# Nanobody mutations against a Mitsuokella STAS domain-containing protein

Target, a STAS domain-containing protein from Mitsuokella: MKYVFISDDTATVAVDGRYDLVRNVEVTKEIQDALGQGCRRIHIDLSKTTYIDSSVEWSWIRMYRRVGDTNFRLSGASGMVLDALRTAKFDKWIR

Starting nanobody, numbered sequentially along the chain: QVQLVESGGGLVQPGRSLRLSCAASGYVDSQDIMAWYRQAPGKQRELVASISGESTTGYADSVKGRFTISRDNGKNTVYLQMNSLKPEDTAVYYCNVVDTPYWGQGTQVTVSS

Backbone model:
Amino acid sequence: MKYVFISDDTATVAVDGRYDLVRNVEVTKEIQDALGQGCRRIHIDLSKTTYIDSSVEWSWIRMYRRVGDTNFRLSGASGMVLDALRTAKFDKWIR
Amino acid sequence: QVQLVESGGGLVQPGRSLRLSCAASGYVDSQDIMAWYRQAPGKQRELVASISGESTTGYADSVKGRFTISRDNGKNTVYLQMNSLKPEDTAVYYCNVVDTPYWGQGTQVTVSS
Repeated sequence: MKYVFISDDTATVAVDGRYDLVRNVEVTKEIQDALGQGCRRIHIDLSKTTYIDSSVEWSWIRMYRRVGDTNFRLSGASGMVLDALRTAKFDKWIR
Repeated sequence: QVQLVESGGGLVQPGRSLRLSCAASGYVDSQDIMAWYRQAPGKQRELVASISGESTTGYADSVKGRFTISRDNGKNTVYLQMNSLKPEDTAVYYCNVVDTPYWGQGTQVTVSS
């Protein structure tokens, strides 16, 4: 896996730079594989991410619906990425 | 359940164009990601182009500037306009709804003189 790292039952996504549609398609496949391996939690680590697009936010909605609200979280957003999360009302998952 | 049918493949000379279509039957949300993949003999299937909504797109570096993905949500159809075709574009092209097991049967594109 290039973007997803498994520890305990948590699949952690880390995208360095642009988390655009191309990366989103790849990440989504790696998350599907991790959930198939028994992961029950998803953590999106945005500490190295400099850009997201709306397709990524849509995919995150699908992810939190699969694992449940308490098993999905975001961290590390700053700058324009944090602004985008606040505009989309995703800041409630920053924990 | 979604069924996907690709069409528009064929044999063309280098530098020519083809337009592929992927018609979906069943419900696909306008925000769902649709993607074109290709697989050449002996190679792994690779992502070529993807679209979310009507205007958010992504392309493999090898096709940027030559290929354009588009989507007609009213007809539940995704297109791949393939310009300036090269022999290395020769492959079976597949359509997929990302994060689902729904794939088309594929359409062959052969670029050869």

All structures and mutation effects described here come from computational prediction, not from measurement.

## I33V and G58R

Introduce I33V and G58R, and what you get is a large decline in predicted binding. In the parent, Ile33 of CDR1 rests on target Leu21, while Gly58 of CDR2 only grazes target Leu21 and Val22. The variant has no reliable pose. Arginine may be too large for the glycine's place, but the two effects cannot be separated, and both mutations are dropped.

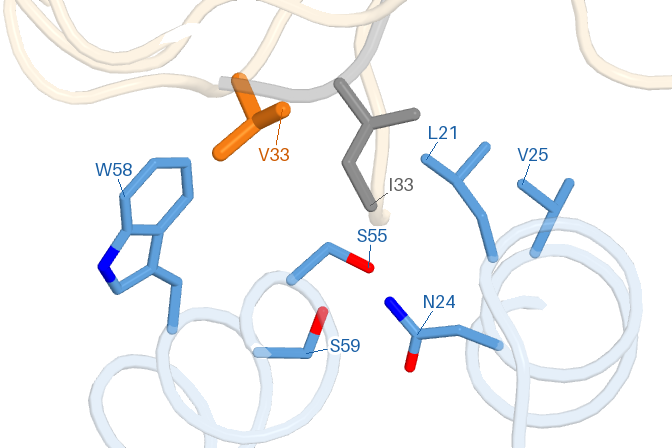
I33V near target Leu21, Val25 and Trp58, with the old side chain gray, the new one orange and target residues blue. Each close-up shows one of several predicted models, with close polar atoms joined by dashes; the text goes by what most predictions agree on, which may be fewer bonds.

## V98L

Carrying V98L, the modelled complex appears less stable than the parent's. Val98 in CDR3 lies against target Val25, and leucine also reaches target Thr28. The added contact does not explain the decline, though valine's compact shape may fit better. Val98 stays.

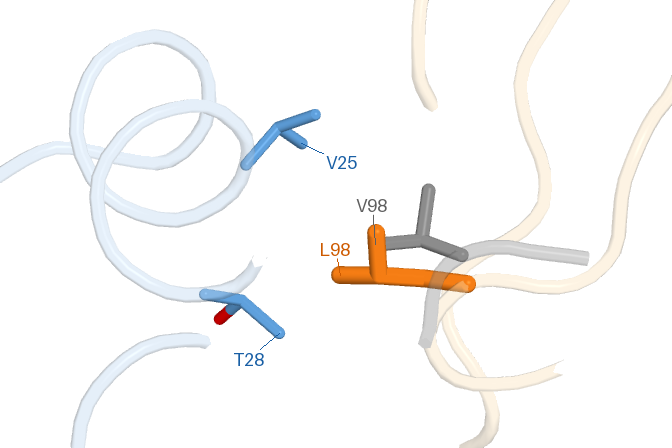
V98L beside target Val25 and Thr28.

## G58I

With G58I, predicted binding is greatly diminished. Glycine's faint contact with target Leu21 and Val22 gives way to a complex with no dependable pose. Isoleucine suits such neighbors chemically, so the likely problem is space or backbone geometry. The parent is kept.

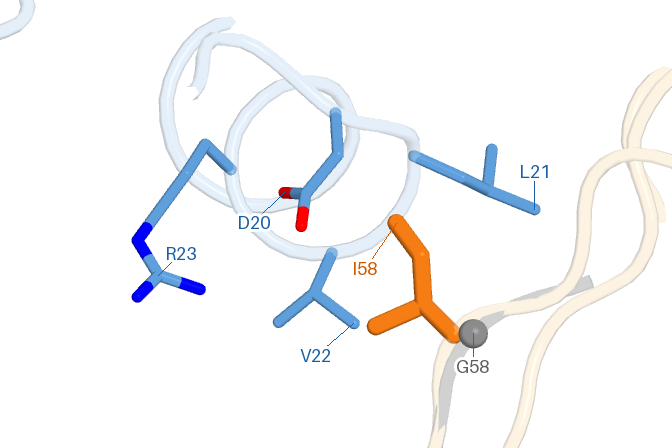
G58I laid onto the parent's pose, near target Asp20, Leu21, Val22 and Arg23.

## G58L

As a binder, the G58L variant is predicted to be far inferior to the parent. Moving the branch farther from the backbone still yields no convincing pose. The binder's Gly58 stays, presumably because its spot beside target Leu21 and Val22 cannot take a bulky side chain.

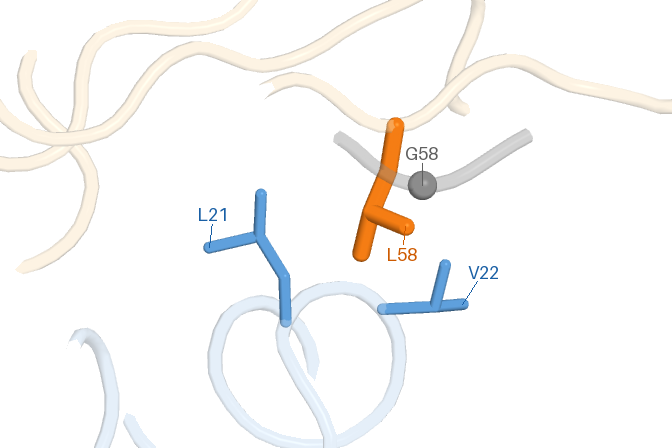
G58L next to target Leu21 and Val22.

## S52F

If S52F goes ahead, the parent is expected to be outperformed. Ser52 in CDR2 contacts only target Leu21, whereas phenylalanine also meets target Ser54, Ser55 and Trp58. The ring plausibly buries more surface by spanning the leucine and the tryptophan. This variant becomes the parent.

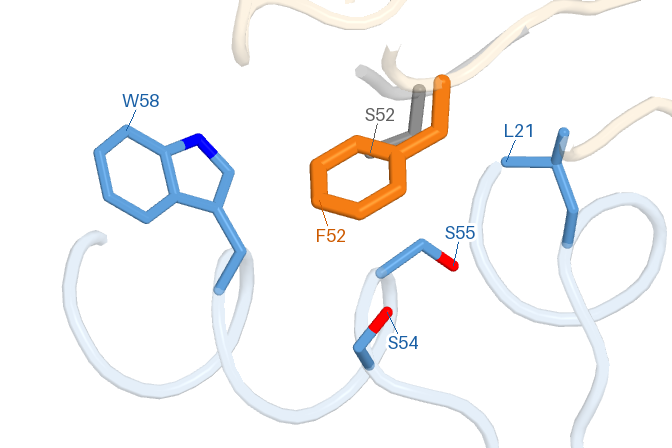
S52F among target Leu21, Ser54, Ser55 and Trp58.

## F52N

Introduce F52N, and predicted binding falls sharply. Asparagine keeps the contact with target Leu21 and hydrogen-bonds to target Asp53, but gives up target Ser54, Ser55 and Trp58. The binder's Thr56 also leaves target Leu21. The amide may fit this partly hydrophobic patch poorly despite its new bond, and Phe52 is retained.

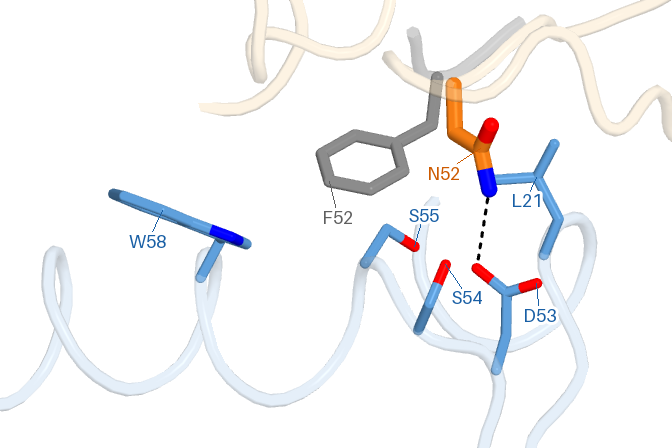
F52N with target Leu21, Asp53, Ser54, Ser55 and Trp58.

## Y59G

With Y59G, the computed complex looks much less stable than the parent's. Tyr59 in CDR2 only brushes target Val22, and glycine makes no lasting contact. The binder's Ser50 and Thr56 lose target Leu21, its Thr57 picks up target Leu21 and Val22, and its Trp103 meets target Lys29. This rearrangement suggests that tyrosine helps hold CDR2 in place. The mutation is discarded.

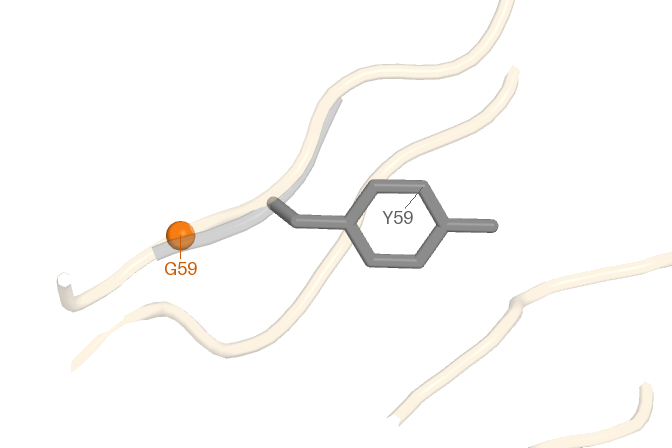
Y59G, with the parent laid onto the new pose and no target residue close enough to draw.

## S30G and T100P

In the S30G and T100P variant, predicted binding is enhanced. Position 30 in CDR1 makes no steady contact before or after. In CDR3, Thr100 skims target Gln32, while proline skims target Arg62. The gains lie nearby, where the backbone of binder Val98 hydrogen-bonds to target Gln32 and binder Pro101 settles against that same residue. Proline may stiffen CDR3 in a useful shape, but neither mutation can be credited alone. Both enter the parent.

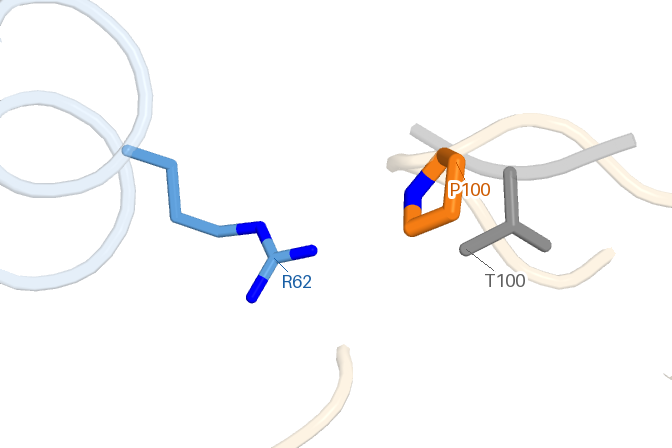
T100P beside target Arg62.

## F52S

For binding the target, F52S is predicted to put the variant about on par with the parent. Serine again touches only target Leu21, losing target Ser54, Ser55 and Trp58. However, the binder's Asp29 now packs against target Trp58 and its Asp32 hydrogen-bonds to it. Binder Pro100 leans on target Arg62, while binder Asp99 loses its salt bridge to that arginine. The new contacts may make up for the ring in this background. The parent keeps Phe52.

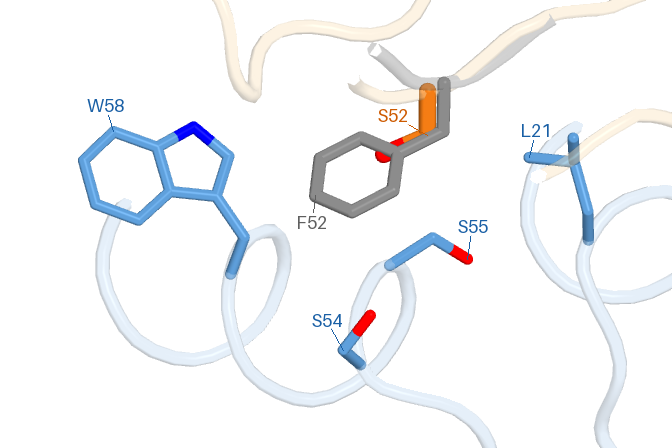
F52S with target Leu21, Ser54, Ser55 and Trp58.

## Y59L and D99N

If Y59L and D99N go ahead, the parent is expected to remain by far the better binder. Leu59 grazes target Val22 as tyrosine does. In CDR3, Asn99 preserves aspartate's packing on target Thr28 and hydrogen bond to target Gln32. It loses the salt bridges to target Arg62 and Arg66, along with a backbone hydrogen bond to Arg62. The missing charge is a likely cause, though removing Tyr59 may also matter. Neither mutation is kept.

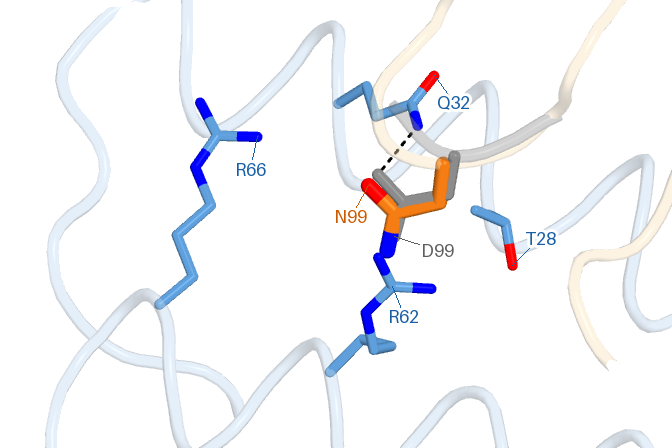
D99N with target Thr28, Gln32, Arg62 and Arg66.

## I33L

Introduce I33L, and the result is an improvement in predicted binding. Ile33 touches target Leu21 and Trp58 in this parent, while leucine contacts only the tryptophan. Binder Asp29 takes over the salt bridge to target Arg62 from binder Asp99. The binder's Gln31 leaves target Trp58, and its Thr56 leaves target Leu21. The contacts alone do not explain the gain, but leucine may seat CDR1 better against the tryptophan. Leu33 joins the parent.

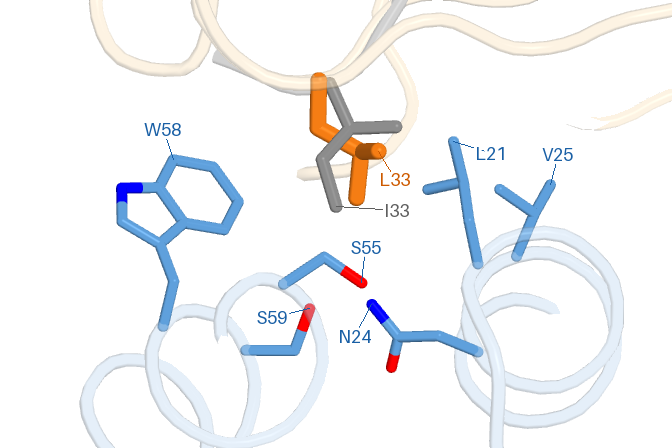
I33L near target Leu21, Val25 and Trp58.

## I51V

Carrying I51V, the modelled complex appears about as stable as the parent's. Either side chain at this CDR2 position makes only marginal contact with target Leu21, so the lost carbon probably matters little. Binder Asp99 switches its salt bridge from target Arg66 to Arg62, suggesting that either partner can serve. Ile51 stays.

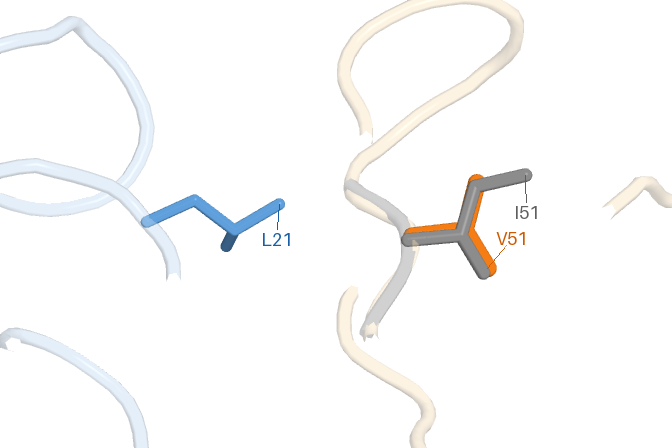
I51V beside target Leu21.

## F52S and D99S

With F52S and D99S, predicted binding is greatly diminished. Of phenylalanine's partners, Ser52 keeps only target Ser55. Ser99 still bonds to target Gln32, but loses target Thr28, the backbone bond to target Arg62 and the salt bridge to target Arg66. CDR1 shifts too: its Asp32 and Leu33 leave target Trp58 for target Arg62 and Asn24, respectively, and its Gln31 returns to the tryptophan.

The earlier result for F52S alone casts suspicion on D99S, but that parent lacked Leu33, so the blame is uncertain. Both mutations are dropped.

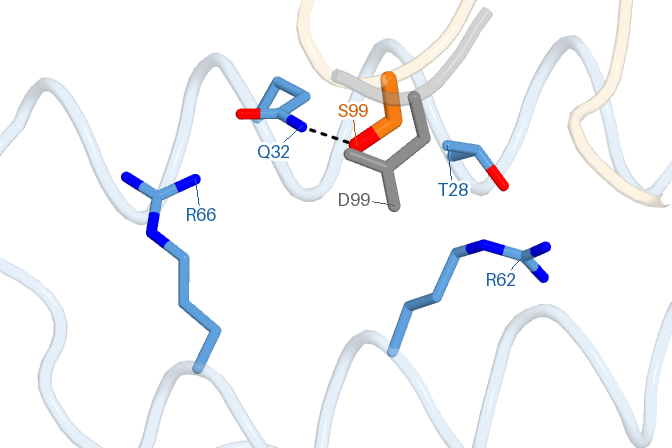
D99S with target Thr28, Gln32, Arg62 and Arg66.

## V98T and D99P

Together, V98T and D99P are predicted to make the binder far inferior to the parent. The parent's Val98 and Asp99 engage target Val25, Thr28, Gln32, Arg62 and Arg66, whereas the variant has no trustworthy pose. Threonine adds polarity at a hydrophobic contact, and proline removes a charge and constrains the backbone. Either could be responsible, and the parent stands.

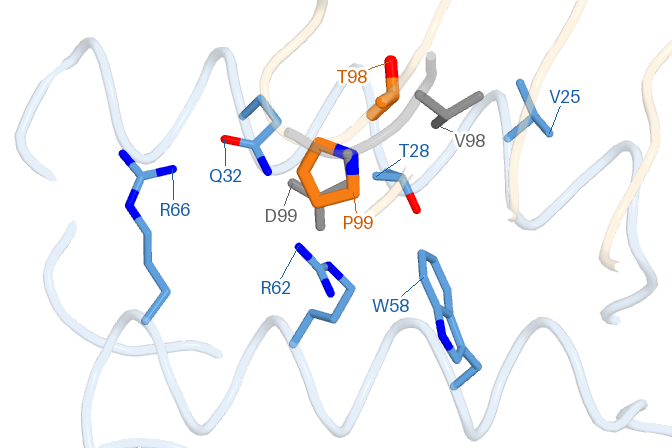
V98T and D99P with target Val25, Thr28, Gln32, Trp58, Arg62 and Arg66.

## D32N

If D32N goes ahead, the parent is expected to be roughly matched. The binder's Asp32 in CDR1 lies against target Trp58 without forming a salt bridge, and asparagine does the same. The charge seems dispensable here, but with nothing gained, Asp32 remains.

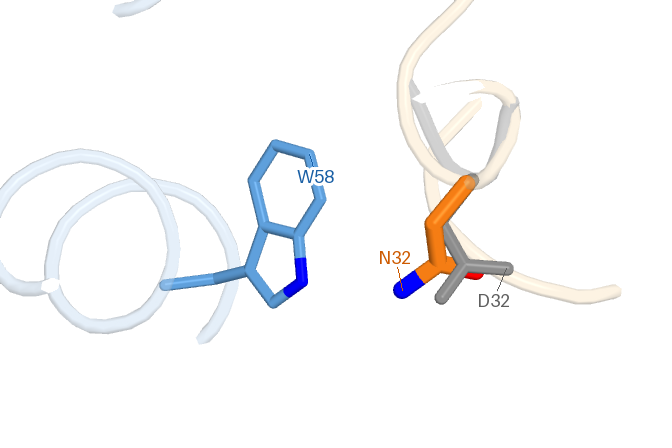
D32N against target Trp58.

## D32E

Introduce D32E, and there is no real shift in predicted binding. Glutamate rests on target Trp58 as aspartate does, and its extra length finds no new partner. This contact appears to tolerate modest changes in size as well as charge. The parent is unchanged.

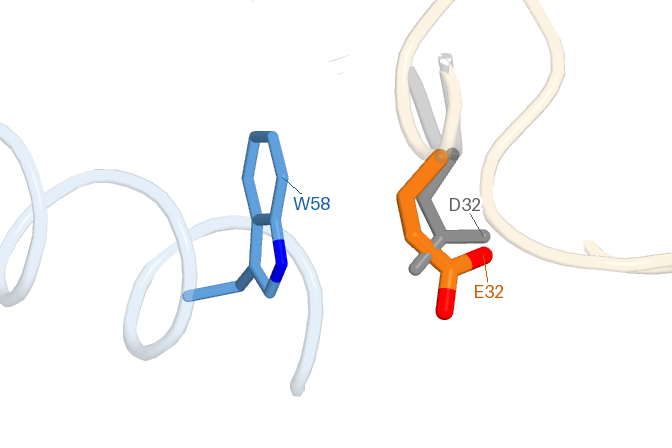
D32E against target Trp58.

## S50R

With S50R, the computed complex looks far less stable than the parent's. Ser50 in CDR2 sits against target Leu21, and replacing it with arginine leaves no credible pose. A long, charged side chain probably cannot fit this close contact. Ser50 is retained.

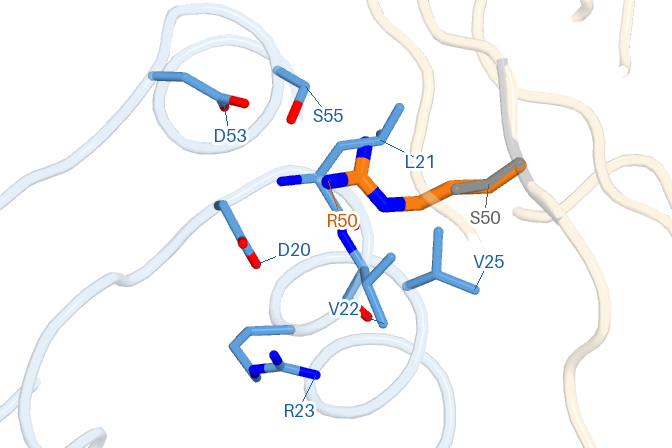
S50R laid onto the parent's pose, near target Asp20, Leu21, Val25 and Asp53.

## The resulting design

The best design carries S30G, I33L, S52F and T100P. It has a confidently modelled interface and is predicted to bind far better than the starting nanobody.

Final sequence: QVQLVESGGGLVQPGRSLRLSCAASGYVDGQDLMAWYRQAPGKQRELVASIFGESTTGYADSVKGRFTISRDNGKNTVYLQMNSLKPEDTAVYYCNVVDPPYWGQGTQVTVSS

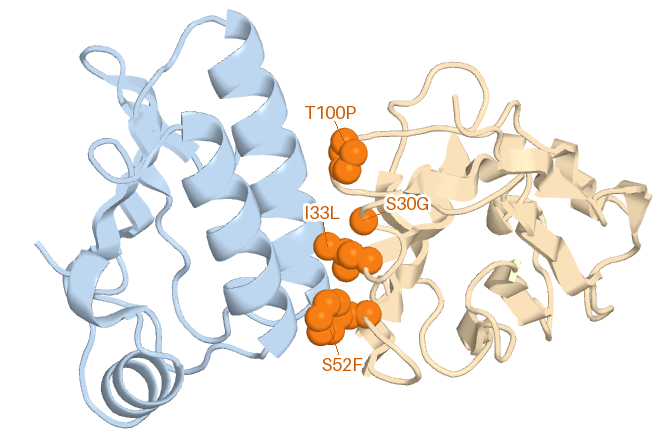
The whole final complex, with the target pale blue, the binder pale orange and the side chains that differ from the start as orange spheres.

## What the target wants from a binder

The predictions favor hydrophobic cover for target Leu21, Val25 and Trp58. The binder's Phe52 spans Leu21 and Trp58, although serine does about as well in one background. Binder Leu33 is preferred to isoleucine against target Trp58, where binder position 32 accepts aspartate, asparagine or glutamate. Target Val25 is covered by the binder's framework Leu47 and by its Val98, which does better than leucine.

They also favor acidic partners for target Arg62 and Arg66, supplied by binder Asp29 and Asp99, respectively. Every variant lacking Asp99 fares far worse, though each carries a second mutation. CDR3 engages target Thr28 and Gln32 through Val98, Asp99 and Pro101, with the Gln32 contacts growing when Gly30 and Pro100 arrive together.

In CDR2, the predictions favor keeping Ser50 and Gly58 small beside target Leu21, and keeping Tyr59 despite its slight contact. The changes to avoid are arginine at binder position 50, asparagine at 52, bulky side chains at 58, removal of the ring at 59 and, probably, loss of the negative charge at 99.